Client: The target is a spore coat protein from a Clostridiaceae bacterium: MTKIGDKEIMYTLLNEHKVCASSLTNLILESSNQALRNDAAGILSRTFQHQKTIFDVMAQKGWYTVQQASPQDIYNARTETSKIQSSIGQM

The starting antibody Fv, numbered sequentially along each chain, is: VH: DVKLVESGGGLVKLGGSLKLSCAASGFFFNFYWMSWVRQTPEKRLELVATILIRGGKSYHPDTMKGRFTISRDNAKNTLYLQMSSLKSEDTALYYCARADPFFLGEPDYWGQGTTLTVSS VL: DVVMTQTPLSLPVSLGDPASISCRSSQSVLESDLFNSLHWYLQKPGQSPKLLIYKISERFSGVPDKFSGSGSGTDFTLKISRVEAEDQGVYFCSQSSISSATFGGGTKLEIK

A model of the two together, with the target as the first chain:
């Protein structure tokens, strides 16, 4: 039923949501604009819900303990966070 | 209000190339998947491509692999479709659509479309 | 590859009557795959498609409760409790996943 490709896709989605949650959190914490904070918080809440759904499916299938963030994924996440943080600082 | 405005359609010869654009507004573009869906002259709907939030991952049906490239510019809130090696069956109305990453990527808001006509 | 078969292809309905549209998928839409669910769209004349129902039975924002979706496995139904003139158009079912989406051939609903 489940293919190896499906596991890799789910891992990619999980990491993408994790990176986006971190970026949104940083955006919120660096903003004094209440409307921006509220909008970003709403998206962050949805991101948490989506990440939990992916996580629970992976745990049910026994995939989570095998899948780990790649060094490249970690590098990419740090790079994106730095870009967002620089953009917020310029505001 | 979510707005999606496609542009760049036109008449192109067989084997030619064309790049479509979609300007997005009214939502946080950076945090949604985006898709291109086309409607053939026979009114059939066909997914062309989907791109994930950061643009590092994209998906195409096998029939379109290698000829079409979806991309996005998050700084400009713009979605793109680069098409090459165009065939007569690529004649269609091309829609830009927003896709929710957790509701199975289903397109929820669609633009008005831009027409591509491939002639011999 | 998923194939979506809609019946009927054409559905003439008297004003105020109920309508029912069937969609059959070549592959099951179940809990076995997070990214495999069934949706319904309406394309009114001269307009782009609009999402009506997602995840089999969930109404999209702004969709009246006269539209309801149901089904399981490979067989799905869209019901319209009372057809009005503004409900005319082509209804499409769709099964979508992260890497693909397949649309049914459409059902044209019109007032007779």

Consultant: Every structure and binding effect here is computed, not measured.

Client: Would I to T at heavy position 53, with Y to I at heavy 59, hurt binding?

Consultant: No, the predictions show no real effect. Heavy T53 keeps the backbone hydrogen bond to target E16 and adds another, but loses target C20. Heavy 59 gives up only a glancing contact with target I9. The pose shifts, and the start remains the running best.

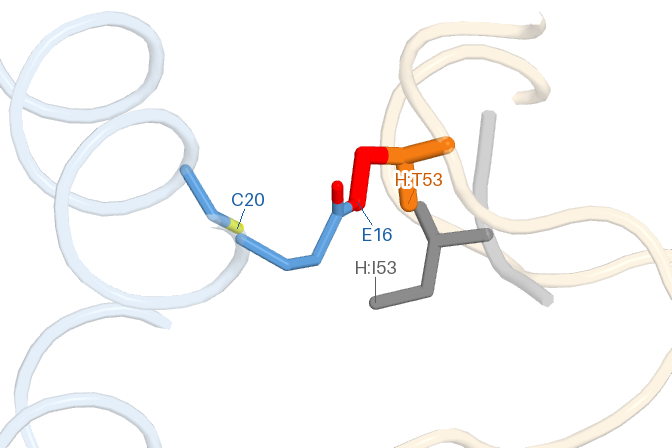
I to T at heavy 53 near target E16 and C20, with the old side chain gray, the new orange and target residues blue. The close-ups each come from a single predicted structure, whose polar contacts are dashed; only those that persist from model to model count as bonds in the text.

Client: Does the candidate with L to I at heavy position 52 and I to Y at light 98 hold on more tightly?

Consultant: Seemingly not; its predicted grip stays similar. Despite a shifted pose, heavy 52 still meets target E16, and light 98 still covers target I9 and L13. Neither mutation is kept.

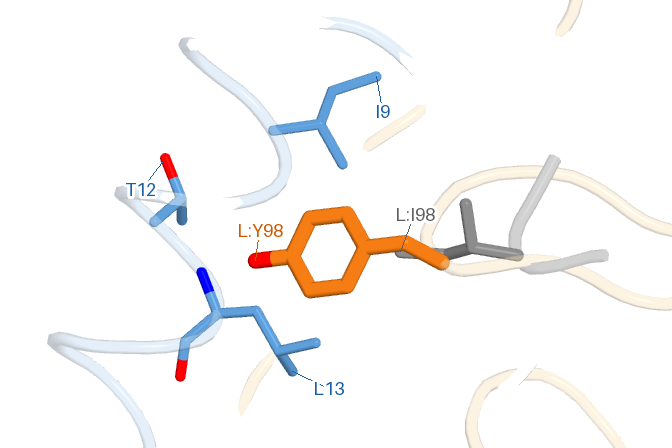
I to Y at light 98, beside target I9, T12 and L13.

Client: True or false: F to Y at heavy position 28, D to K at heavy 100 and F to M at heavy 102 strengthen binding.

Consultant: False; predicted binding is essentially unchanged. Heavy 28 leaves target L36, D39 and I43, heavy K100 finds no lasting partner, and heavy M102 keeps target H50 but not H17. The contacts don't explain why these losses cost so little. The start stays.

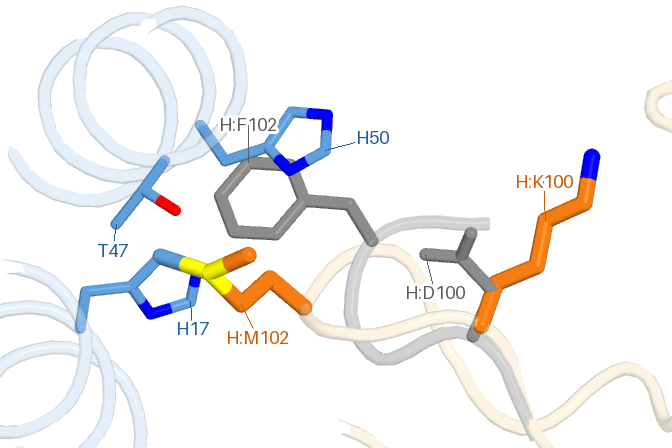
F to M at heavy 102 and D to K at heavy 100, with target H17, T47 and H50.

Client: Which way does binding move with L to R at heavy position 52, I to P at heavy 53 and L to P at light 34?

Consultant: Downward in the predictions, so all are dropped. The old residues touch target E16, C20, T53 and I54, whereas this candidate cannot be placed reliably. Proline may distort the loops, but no single mutation can be blamed.

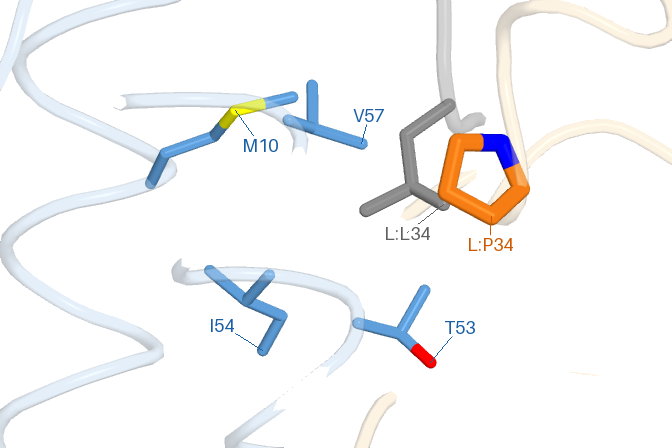
L to P at light 34, with target M10, T53, I54 and V57.

Client: What do F to Y at heavy position 102, L to I at light 34 and F to I at light 35 do to affinity?

Consultant: Nothing meaningful; computed affinity holds steady. Heavy Y102 retains target H50, light I34 trades target I54 for V57, and light I35 keeps target M10 but not L13. The start remains the running best.

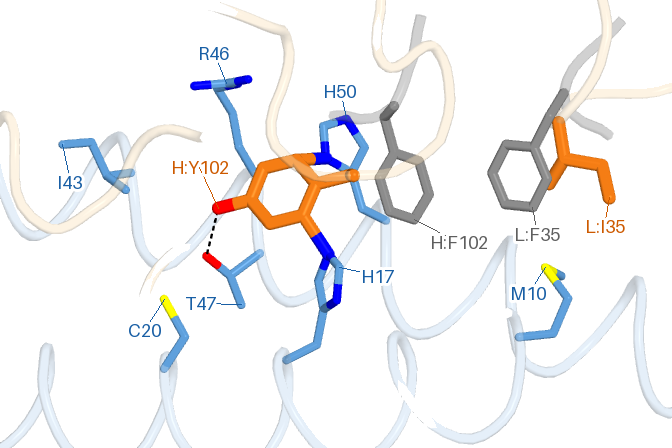
F to Y at heavy 102 and F to I at light 35, with target residues including M10, H17 and H50.

Client: How does a candidate fare with R to Q at heavy position 54, S to K at light 32 and I to F at light 98?

Consultant: It is predicted to fare better, and becomes the running best. Heavy 54 swaps a hydrogen bond to target S23 for bonds to target E16, which heavy W33 now bonds too. Light F98 keeps target I9 and L13, while light 32 remains without a steady contact. Satisfying the glutamate's hydrogen bonding may help, though the mutations aren't separated.

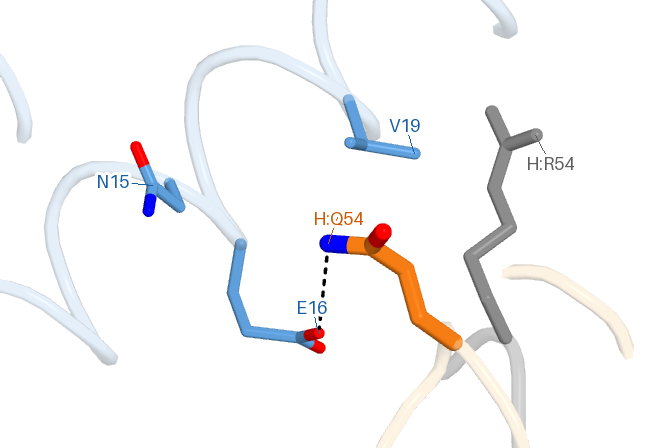
R to Q at heavy 54, near target N15, E16 and V19.

Client: Would F to L at heavy position 31, I to L at heavy 53 and P to V at heavy 101 hurt?

Consultant: No, they are expected to help, and they carry forward. Heavy L53 keeps its backbone bond and adds packing against target E16, V19 and C20, so leucine may fit this helix more closely. Heavy 31 narrows from target C20, S23 and L24 to L24 alone, and heavy 101 still only grazes the target.

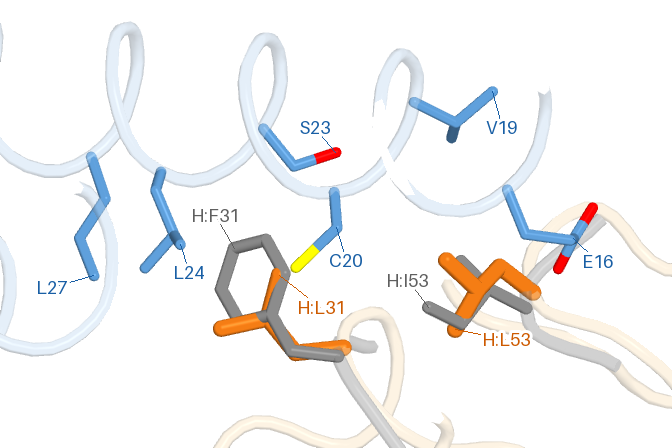
F to L at heavy 31 and I to L at heavy 53, with target residues including E16, V19, C20 and L24.

Client: Do G to N at heavy position 56 and F to L at light 35 tighten the hold?

Consultant: Seemingly yes, by prediction, and both are kept. Heavy 56 has no stable contact either way, light 35 still rests on target D6, I9 and M10, and light L34 loses target V57. The contacts leave this gain unexplained.

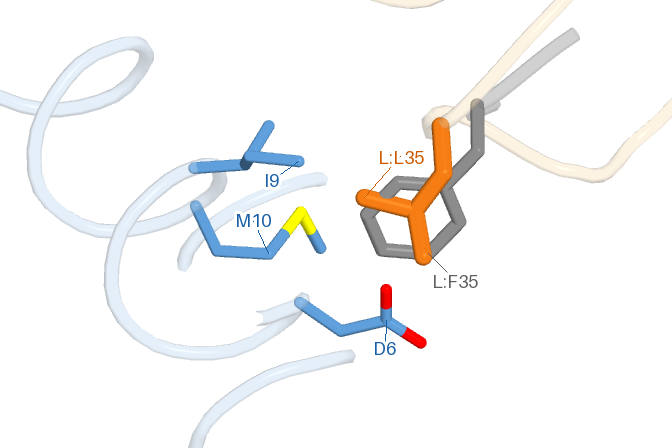
F to L at light 35, beside target D6, I9 and M10.

Client: True or false: F to L at heavy position 102, L to Y at heavy 104 and L to K at light 35 strengthen binding.

Consultant: True, modelled binding improves, making this the running best. Light K35 exchanges packing against target I9 and M10 for a salt bridge to target D6. Heavy L102 keeps only target H50, and heavy 104 leaves target L13. Meanwhile, heavy P61, V101 and F103 gain target M1, E16 and H50, respectively. The charge pair plausibly contributes, but isn't tested alone.

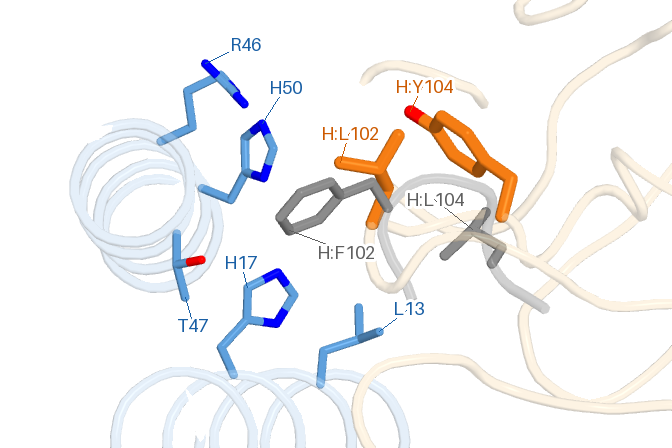
F to L at heavy 102 and L to Y at heavy 104, with target residues including L13, H17 and H50.

Client: Indicate the direction of any change with L to F at heavy position 52, K to L at light 35 and S to A at light 99.

Consultant: Steeply downward: predicted binding deteriorates, so none is kept. Heavy F52 reaches target T12 as well as E16, light 35 loses its salt bridge, and light 99 stops brushing target M1 and I4. The pose shifts, costing heavy P61 and D62 contacts with target M1.

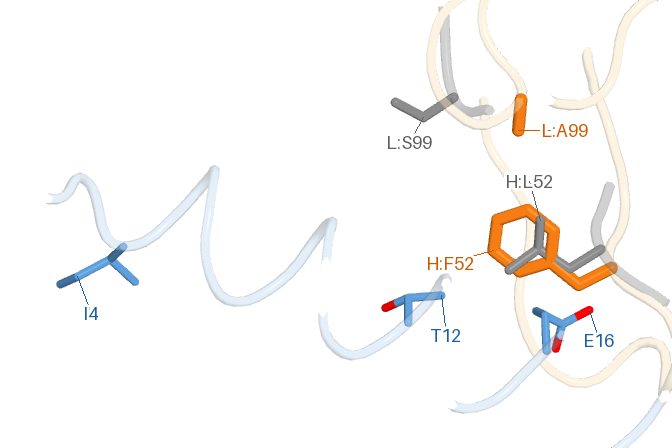
L to F at heavy 52 and S to A at light 99, with target I4, T12 and E16.

Client: What do W to T at heavy position 33 and L to F at light 34 do to affinity?

Consultant: They lower predicted affinity and are discarded. Heavy T33 loses tryptophan's packing and hydrogen bond with target E16, probably for lack of reach. In a shifted pose, light F34 leaves target M10, T53 and I54, touching only target V57 and Q60.

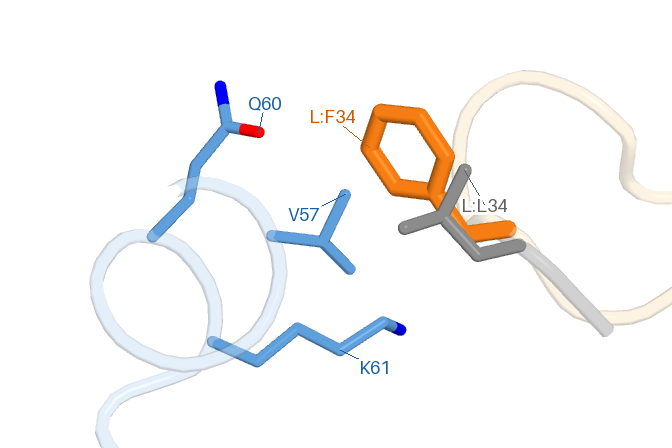
L to F at light 34, near target V57, Q60 and K61.

Client: How do Y to W at heavy position 59, L to G at light 34 and K to L at light 35 compare with the running best?

Consultant: They are predicted to fare worse and aren't kept. Light G34 has no side chain to lay against target M10, T53, I54 and V57, and light L35 cannot pair with the charge of target D6. Heavy 59 moves from target I4 to T12 as the pose changes.

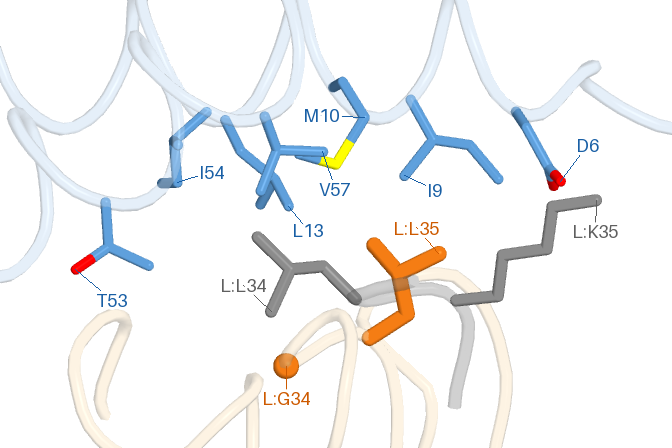
L to G at light 34 and K to L at light 35, with target residues including D6, M10, I54 and V57.

Client: Would L to F at heavy position 52 and Y to L at heavy 104 hurt?

Consultant: Yes, they are predicted to hurt badly, so the running best stands. Heavy F52 again adds target T12, while heavy V101 loses target E16 and heavy L31 trades target C20 for S23. Heavy 104 has no steady contact in either form. Both candidates with heavy F52 drop sharply, suggesting the ring is too bulky here.

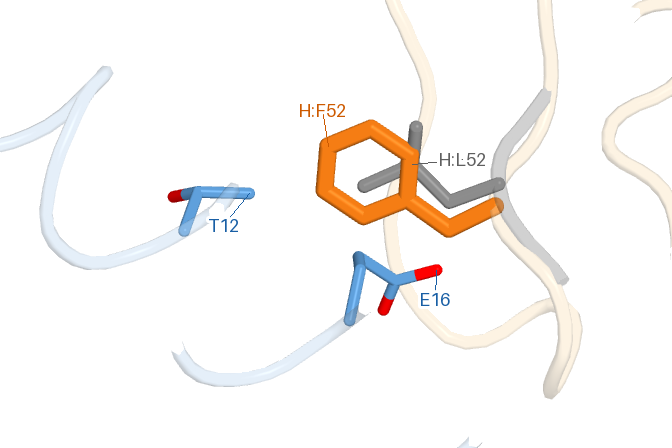
L to F at heavy 52, beside target T12 and E16.

Client: Does the candidate with Y to W at heavy position 59, L to G at light 34 and E to N at light 58 hold on more tightly?

Consultant: Seemingly not; its modelled grip loosens greatly, and it is set aside. The pose shifts, and light G34 replaces leucine's packing with a backbone hydrogen bond to target K61, apparently a poor exchange. Heavy W59 keeps target I4 and adds I9, light 58 stays unengaged, and contacts with target M1 are lost.

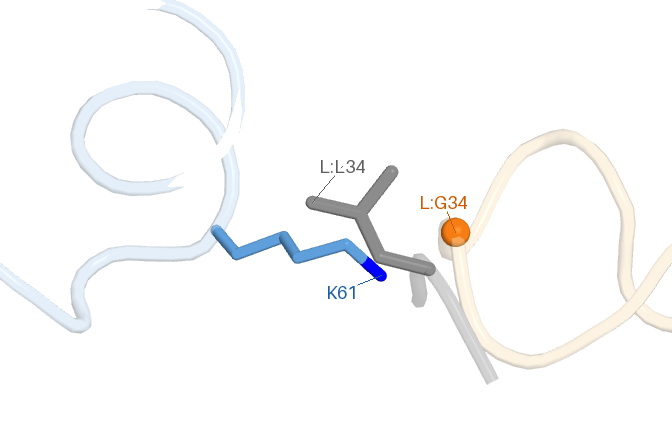
L to G at light 34, near target K61.

Client: True or false: Y to F at heavy position 59, F to L at heavy 103 and K to R at light 35 strengthen binding.

Consultant: False; predicted binding gets far weaker, and nothing carries forward. Heavy 59 loses target I4, and heavy 103 loses target H50, T53 and I54. Light R35 is still positive, but in the shifted pose it leaves target D6 and sits near target K61, where repulsion is plausible.

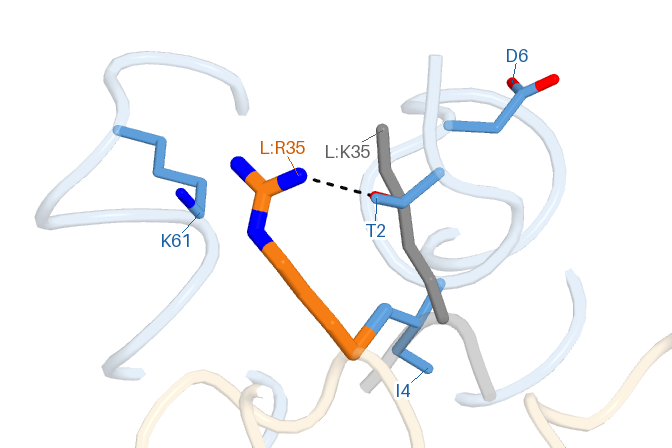
K to R at light 35, with target T2, I4, D6 and K61.

Client: Which way does binding go with L to N at heavy position 53, Y to S at heavy 59 and L to I at heavy 102?

Consultant: Sharply downward in the predictions, so these are dropped. The old residues lie against target E16, V19, C20, I4 and H50. Polar replacements may sacrifice packing, but without a trustworthy pose that remains a guess.

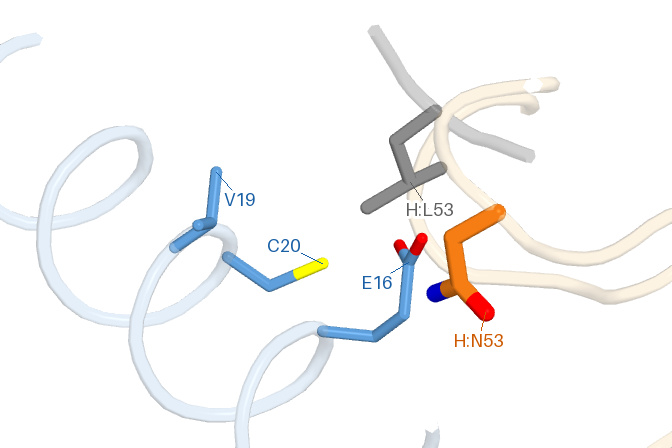
L to N at heavy 53, with target E16, V19 and C20.

Client: Which design is best overall?

Consultant: The candidate that introduces light K35. It accumulates heavy L31, L53, Q54, N56, V101, L102 and Y104, with light K32, K35 and F98. It is predicted to bind far better than the start, with moderate confidence in its interface.

Its sequence is: VH: DVKLVESGGGLVKLGGSLKLSCAASGFFFNLYWMSWVRQTPEKRLELVATILLQGNKSYHPDTMKGRFTISRDNAKNTLYLQMSSLKSEDTALYYCARADVLFYGEPDYWGQGTTLTVSS VL: DVVMTQTPLSLPVSLGDPASISCRSSQSVLEKDLKNSLHWYLQKPGQSPKLLIYKISERFSGVPDKFSGSGSGTDFTLKISRVEAEDQGVYFCSQSSFSSATFGGGTKLEIK

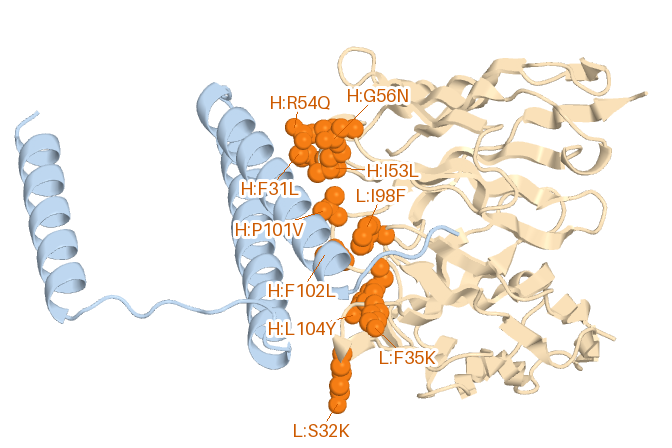
The final complex, with the target pale blue, the binder pale orange and side chains that differ from the start as orange spheres.

Client: What does this target want from a binder?

Consultant: The predictions favor hydrophobic packing along its helices with well-placed polar partners, though grouped mutations make each preference an inference. Around target E16, they favor hydrogen-bonding tryptophan at heavy 33, a medium aliphatic residue at heavy 52 and leucine at heavy 53. Light L34 and heavy F103 cover target T53 and I54, light F98 covers target I9 and L13, and heavy Y59, P61 and D62 hold the target's N-terminal loop. Light K35 and D33 complement the charges of target D6 and K61.

The predictions disfavor combinations that put phenylalanine or arginine at heavy 52, proline or asparagine at heavy 53, or glycine, proline or phenylalanine at light 34. They also argue against shrinking heavy W33 or F103, and against replacing light K35 or heavy Y59 once these engage target D6 and I4.